Student: What surface does this 64-residue minibinder cover on its target, a glutathione S-transferase from Pseudomonadota?

Target: MKLYDFEPAANAQRVQVFIREKDIEIPTEQLNVREGRQFSEPFTSMNPFHCVPFLELDDGTVISESISICRYLEEIYPNPALFGTTAETRAIIDMWLRRFELDGFIPMLHAVRNHVENFKGRVVPGTRTDLPQSPEMVSRGIEMGKIFLERVEPHMADNEFVAGSRFSVADITAFFTVKLTRPLEIDINSSYPAIGAWMDRMYKRRAFNI

Starting binder: RRFRSRSLSDDEEMDFLVNWFFGGDADNLTPKDIKSLYLLYVVYFGDVDFETFLEIFERYKRRR

This is the structural model for those sequences.
Amino acid sequence: MKLYDFEPAANAQRVQVFIREKDIEIPTEQLNVREGRQFSEPFTSMNPFHCVPFLELDDGTVISESISICRYLEEIYPNPALFGTTAETRAIIDMWLRRFELDGFIPMLHAVRNHVENFKGRVVPGTRTDLPQSPEMVSRGIEMGKIFLERVEPHMADNEFVAGSRFSVADITAFFTVKLTRPLEIDINSSYPAIGAWMDRMYKRRAFNI
Amino acid sequence: RRFRSRSLSDDEEMDFLVNWFFGGDADNLTPKDIKSLYLLYVVYFGDVDFETFLEIFERYKRRR
């Protein structure tokens, strides 16, 4: 199998953190997203959504979406288990993955893509569109992000990890969700101290550090 | 605090953003452009404070 990635993007590093937490090596090729290589053949035929990362299997099957790639890798490399081992733990971890993705990451991603002027023409990842940046998307995305963080703060005060007492893939998704607060100038440590303490614990993990 | 790829140095990270988003022109950035470069740096390379970013940026300008 081969992973197609784009360094240096830290926010696209979910699969790399997962691989490091698994202590495994996956053959990786850098795709020049700066030059738009993802929009040329053979990469258009492999991944018509044009996002990185994506994983090519030995039979030519392509898996995109970071969590879908991680889920496949867990079936091949089950230890340490990061998606849960029982019906209950799998469902709880998936519930938190979806909460962070849908209610945290997506609103704040749109806020960032519409806020930073240099994302003009790139407001939707993996597209080349003339869709203009929207100030309303910035303000609404920040509001939705803050509502989500307020709902999560007491949960993080009561739990060591996002999905309970064990580190999981939900912590990986949550880490990259909370990182979006920095370009949005949301002060986690003063406003959400339990989330801040959890972030500090994630930064101390080998897979998240460097 | 910094989450960072092992494949690039600070100068290479800065060079990547300046070339991709600012056409290689590091010397004529407005204060607004410098703020945008900082936000892009945080988006792509990790959480640093603005003062640390400015040290990296000024060093990059002197060395290129």
């Amino acid at each position: 199998m081969k992973l197609y990635d784009f360094e240096p993007a830290a926010n696209a590093q979910r699969v790399q953190v997962f691989i490091r937490e698994k202590d495994i090596e996956i053959p990786t090729e850098q795709l020049n997203v700066r030059e738009g290589r993802q929009f040329s053949e053979p990469f258009t035929s492999m991944n018509p959504f044009h996002c990185v990362p994506f994983l090519e299997l030995d039979d030519g099957t392509v898996i995109s979406e970071s969590i879908s790639i991680c889920r496949y890798l867990e079936e091949i490399y089950p230890n340490p288990a990061l998606f849960g081992t029982t019906a209950e733990t799998r469902a709880i971890i998936d519930m938190w993955l979806r909460r962070f993705e849908l209610d945290g990451f997506i609103p704040m991603l749109h806020a960032v893509r519409n806020h930073v002027e240099n994302f003009k023409g790139r407001v939707v990842p993996g597209t080349r569109t003339d869709l203009p940046q929207s100030p309303e998307m910035v303000s609404r995305g920040i509001e939705m992000g803050k509502i989500f963080l307020e709902r999560v703060e007491p949960h993080m005060a009561d739990n060591e990890f996002v999905a309970g007492s064990r580190f999981s893939v939900a912590d990986i998704t949550a880490f990259f969700t909370v990182k979006l607060t920095r370009p949005l100038e949301i002060d986690i440590n003063s406003s959400y101290p339990a989330i801040g303490a959890w972030m500090d614990r994630m930064y101390k993990r080998r897979a998240f550090n460097i | 605090r910094r989450f960072r790829s092992r494949s690039l140095s600070d100068d290479e990270e800065m060079d990547f953003l300046v070339n991709w988003f600012f056409g290689g022109d590091a010397d004529n950035l407005t204060p607004k452009d410098i703020k945008s470069l900082y936000l892009l740096y945080v988006v792509y390379f990790g959480d640093v404070d603005f003062e640390t970013f400015l040290e990296i940026f000024e060093r990059y300008k002197r060395r290129r």

Tutor: It covers a largely nonpolar surface around target F6, P8, V116, F119 and P183, bordered by charged residues such as R34, E117 and R182. Two binder helices and their neighbouring loops make the contacts. Every structure and outcome here is computed, with nothing measured. Each variant is compared with the reference, the best design so far.

Student: What does F22H/G46F do? Both are loop positions: F22 touches target N118, while G46 has no lasting contact.

Tutor: The pair is predicted to be deleterious. The binder cannot be placed reliably on the target, so there are no contacts to show which mutation is responsible.

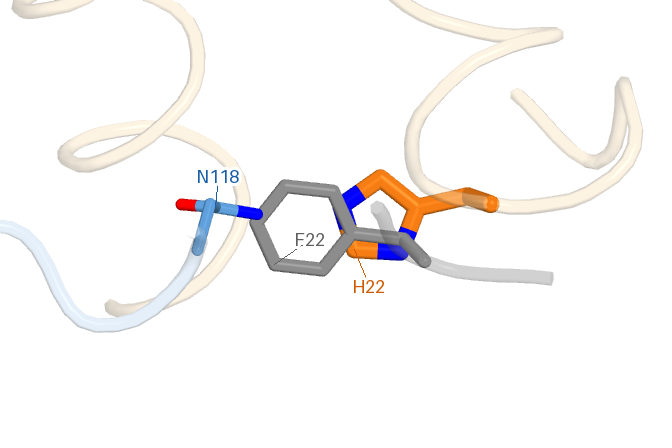
F22H beside target N118, with the old side chain gray, the new one orange and target residues blue. Throughout, dashed lines are the polar contacts of just the one model drawn; the text follows the consensus of the predictions, so the two can differ.

Student: And S5L? This serine in the N-terminal loop hydrogen-bonds to target E7.

Tutor: It is expected to enhance affinity and becomes the reference. Leucine only grazes target I210, and binder V42 gains contact with target P183, while binder R1 and F3 lose some contacts. These changes don't clearly explain the gain.

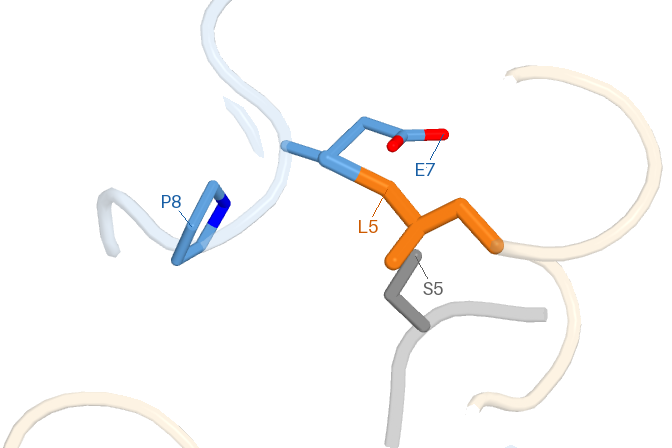
S5L with target E7 and P8.

Student: In L40W/D47Q, the second helix's L40 rests against target V116, N118 and F119, and loop residue D47 forms a salt bridge with target R182. What happens?

Tutor: The modelled interface deteriorates sharply, leaving no dependable binding arrangement. Tryptophan may be too bulky for the leucine's site, and glutamine removes a charge, but their effects aren't separated here.

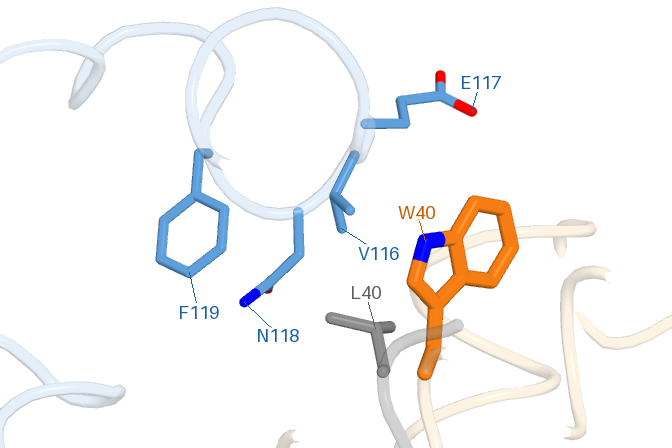
L40W with target V116, E117, N118 and F119.

Student: What about Y44A, in the same helix? The tyrosine contacts target P8 and F119 and has a backbone hydrogen bond to Q13.

Tutor: That is predicted to be very harmful, and again the binder's placement is uncertain. Alanine removes the whole ring, probably leaving nonpolar target surface uncovered.

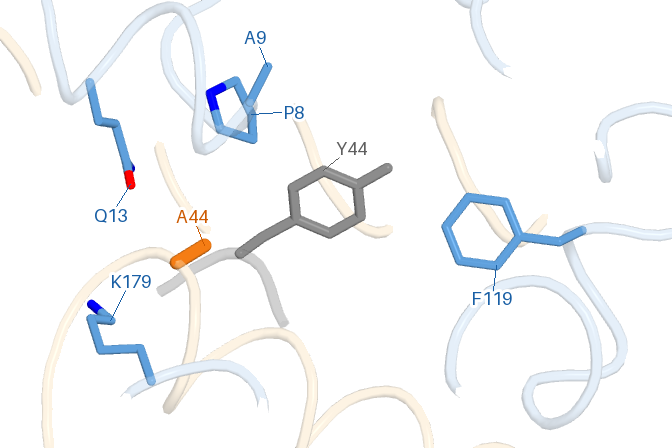
Y44A with target P8, A9, Q13, F119 and K179.

Student: R6T changes a loop arginine that just brushes target R20 and I210. How does it fare?

Tutor: The modelled interaction gets much stronger, and T6 is carried forward. It lies against target E7. Binder R2 and F3 now reach target Y203 and K179, respectively, and binder R4 gains a backbone hydrogen bond to target N209. Removing a long, positive side chain near target R20 may let the whole loop settle differently.

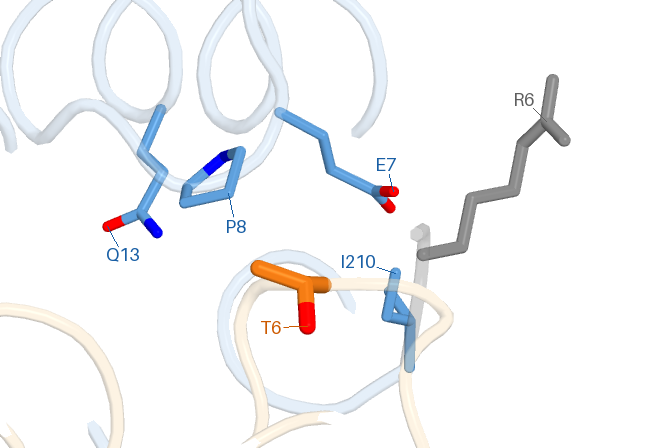
R6T, with the old binder laid onto the new pose, near target E7, P8, Q13 and I210.

Student: S36N/V43L alters the second helix. S36 skims target E117 and N118; V43 touches target P183 and has a backbone hydrogen bond to K179. What is the result?

Tutor: The pair is predicted to be beneficial, and both enter the reference. N36 still makes only glancing contact, whereas L43 keeps valine's partners and adds target V112 and F119. Binder F21 and F22 also gain contacts around target N118. The longer leucine plausibly fills nonpolar space, though neither mutation is tested alone.

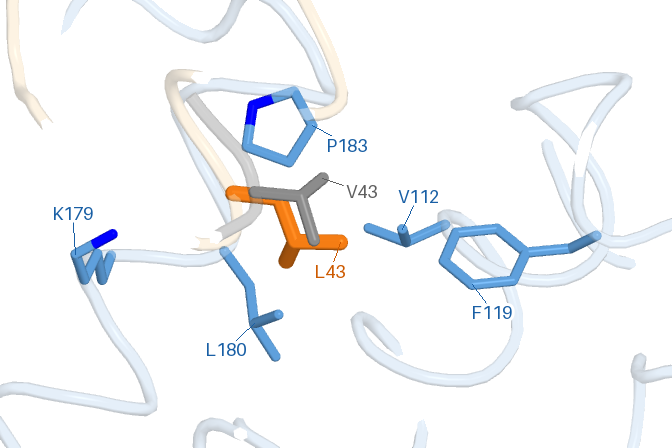
V43L with target V112, F119, K179, L180 and P183.

Student: Next door, V42 lies against target R182 and P183, with a backbone hydrogen bond to K179. What does V42R do?

Tutor: It is predicted to be neutral, so valine stays. The arginine hydrogen-bonds to the backbone of target R182, but contact with P183 goes, and binder L43 and Y44 lose some contacts. Gains and losses may cancel.

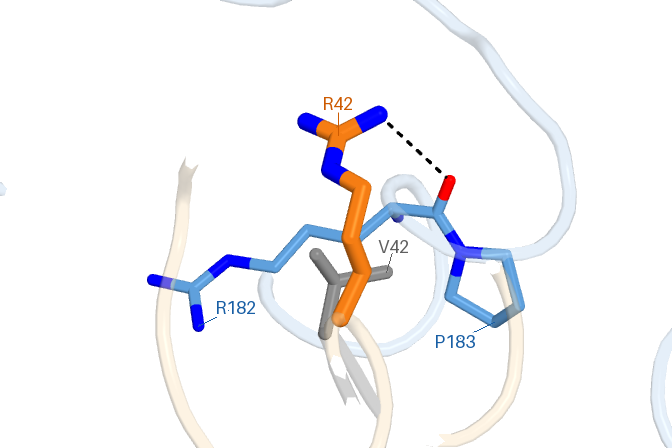
V42R with target R182 and P183.

Student: And L40M, where leucine meets target V116, N118 and F119?

Tutor: This is expected to reduce affinity. Methionine reaches the same residues, but binder F21 and F22 lose contacts around target N118 and F119. A longer, unbranched chain may fit less neatly and disturb its neighbours.

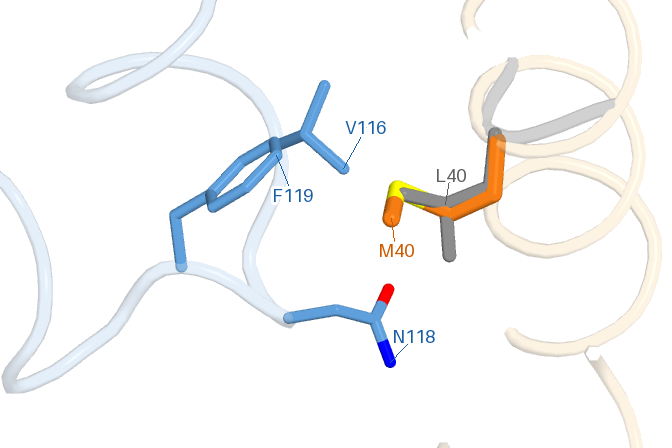
L40M with target V116, N118 and F119.

Student: Y44F removes the hydroxyl from a ring now touching target P8, A9 and F119. Does that matter?

Tutor: The mutation is predicted to be harmless, and the reference is unchanged. Phenylalanine keeps the contact with target P8 and the backbone hydrogen bond to Q13. Taken with the alanine variant, this suggests that the ring matters and the hydroxyl is dispensable.

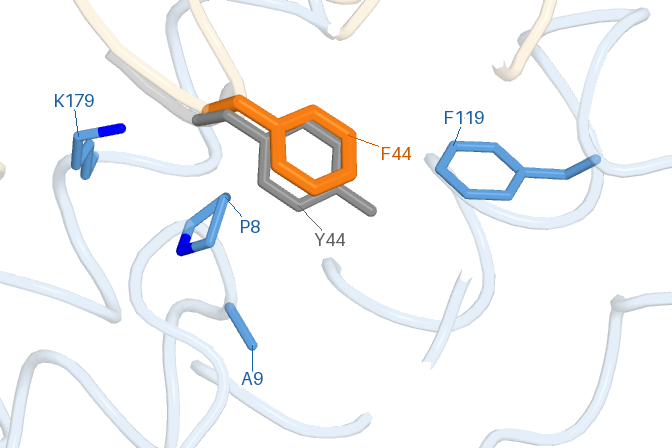
Y44F with target P8, A9, F119 and K179.

Student: How about R1M/L5F? R1 has no stable partner, while L5 by now sits among target Q13, F175, F176, K179 and F208.

Tutor: The modelled interaction gets weaker. M1 also finds no partner. F5 gains a backbone hydrogen bond to target R20 but loses target F175. The rigid ring may suit this patch less well than leucine, although an effect of R1M remains possible.

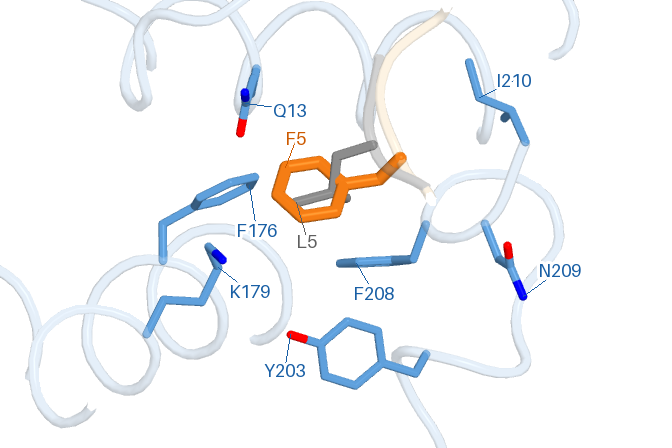
L5F with target residues including Q13, F176, K179 and F208.

Student: In R2K/F21Y, R2 has a backbone hydrogen bond to target N209. F21, in the first helix, has one to target N118 and leans on N118 and F119. What changes?

Tutor: Expected affinity stays about the same, and neither is kept. K2 touches target Y203 instead, and Y21 preserves phenylalanine's contacts. Both mutations conserve the side chain's character, which probably explains the tolerance.

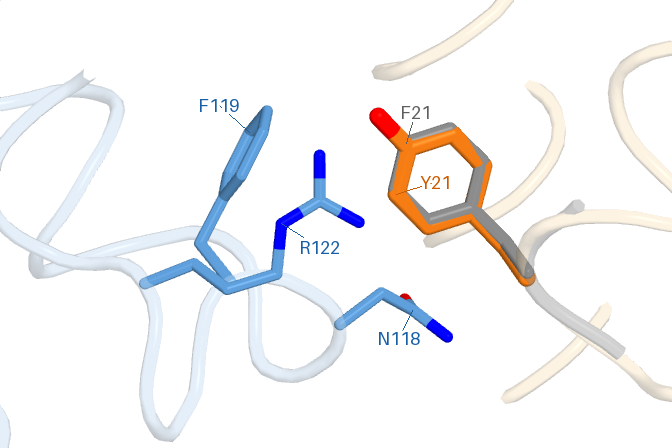
F21Y with target N118, F119 and R122.

Student: F3M/F22T replaces two loop aromatics, F3 against target Y203 and F22 against target N118. What follows?

Tutor: The modelled interface deteriorates. M3 retains target Y203 and adds N209, but T22 makes no persistent contact, and binder F21 and Y44 both lose target F119. The F22 ring may support this region. Both variants that replace it fare worse, though each carries another mutation.

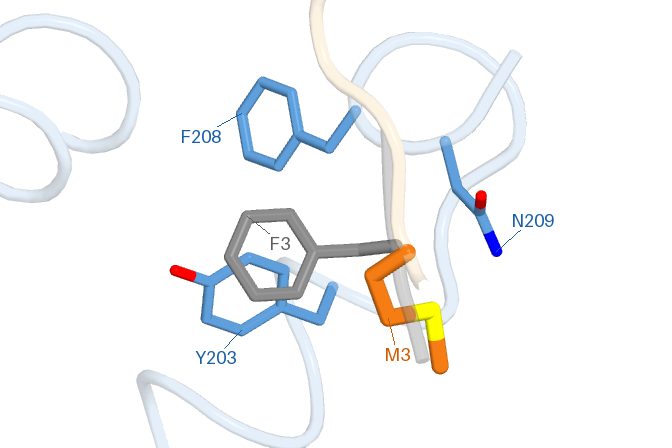
F3M with target Y203, F208 and N209.

Student: What about F16E/L40I? F16, in the first helix, covers target F6, P8 and R34, and L40 still meets target V116, N118 and F119.

Tutor: Together they are predicted to be neutral, so the reference stands. E16 keeps target P8 and forms a salt bridge with R34, while I40 keeps target V116 and N118 but loses F119. The new charge pair may offset the lost nonpolar contact.

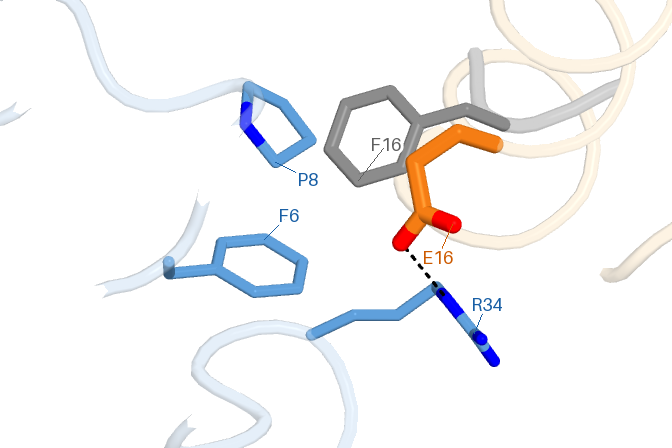
F16E with target F6, P8 and R34.

Student: K32N/D47Q changes two salt-bridging residues: K32, in the second helix, pairs with target E117, and D47 with target R182. How does that go?

Tutor: It is predicted to be harmful. N32 hydrogen-bonds to target E117, and Q47 to target R182 and Y203, but neutral amides apparently don't replace the charge attraction at one or both sites. Since Q47 permits a defined complex here, tryptophan looks the likelier cause of the uncertain placement in L40W/D47Q.

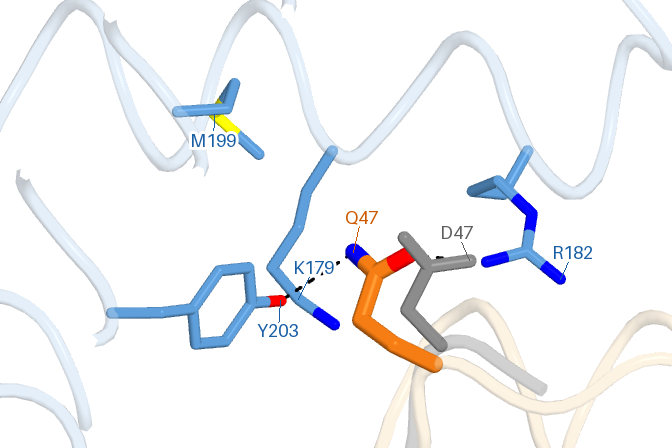
D47Q with target K179, R182, M199 and Y203.

Student: And W20E/G46P? W20, in the first helix, lies against target F6 and R34, while G46 still lacks a regular partner.

Tutor: The modelled interface improves, and both join the reference. E20 forms a salt bridge and a backbone hydrogen bond with target R122, and P46 touches target Y203. Glutamate complements the arginine's charge, and proline may stiffen its loop, so either or both could contribute.

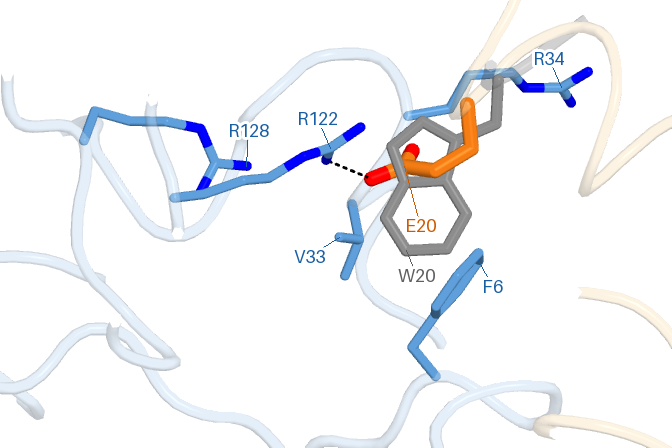
W20E with target F6, V33, R34, R122 and R128.

Student: What does P46L do, given that proline's contact with target Y203?

Tutor: It is expected to reduce affinity, so proline stays. Leucine has no sustained contact with the target. Proline's constrained backbone therefore seems more useful here than nonpolar bulk.

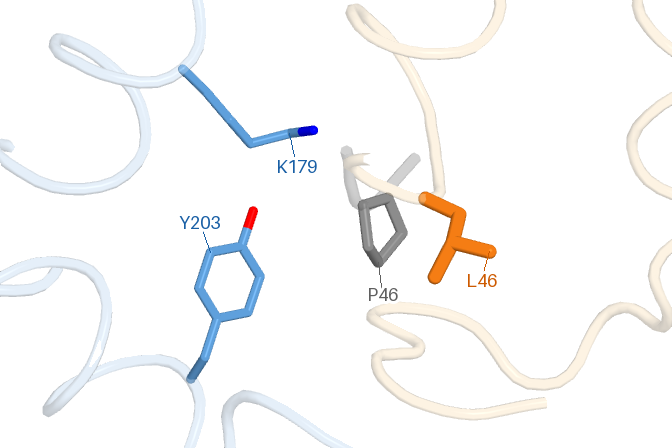
P46L with target K179 and Y203.

Student: Which design ranks highest overall?

Tutor: The one carrying S5L/R6T/W20E/S36N/V43L/G46P, whose modelled interaction is much stronger than the starting binder's.

Its sequence: RRFRLTSLSDDEEMDFLVNEFFGGDADNLTPKDIKNLYLLYVLYFPDVDFETFLEIFERYKRRR

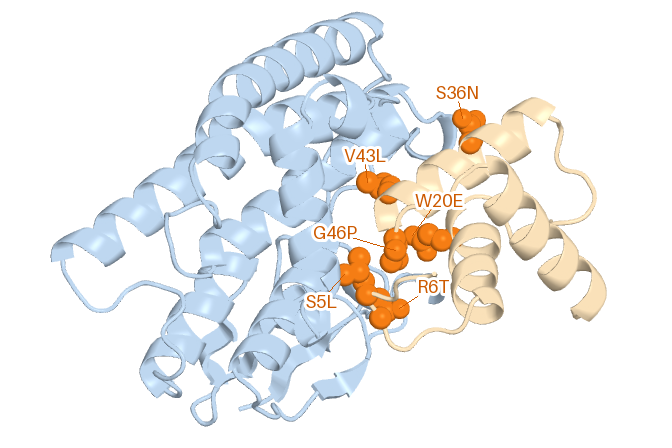
The whole final complex, with the target pale blue, the binder pale orange and side chains that differ from the start as orange spheres.

Student: So what does this target want from a binder?

Tutor: The predictions favor a nonpolar core on the second helix: leucine at 40 against target V116 and F119, an aromatic ring at 44 over target P8, and probably leucine at 43 reaching target V112. In the loops, they favor leucine at 5, threonine at 6 and proline at 46.

On the less direct evidence of paired mutations, they also favor aromatics at 21 and 22 near target N118, and complementary charges around the edge: binder E20, K32 and D47 facing target R122, E117 and R182, respectively.

They argue against removing the ring at 44, putting methionine or probably tryptophan at 40, using leucine at 46, and neutralizing 32 and 47 together.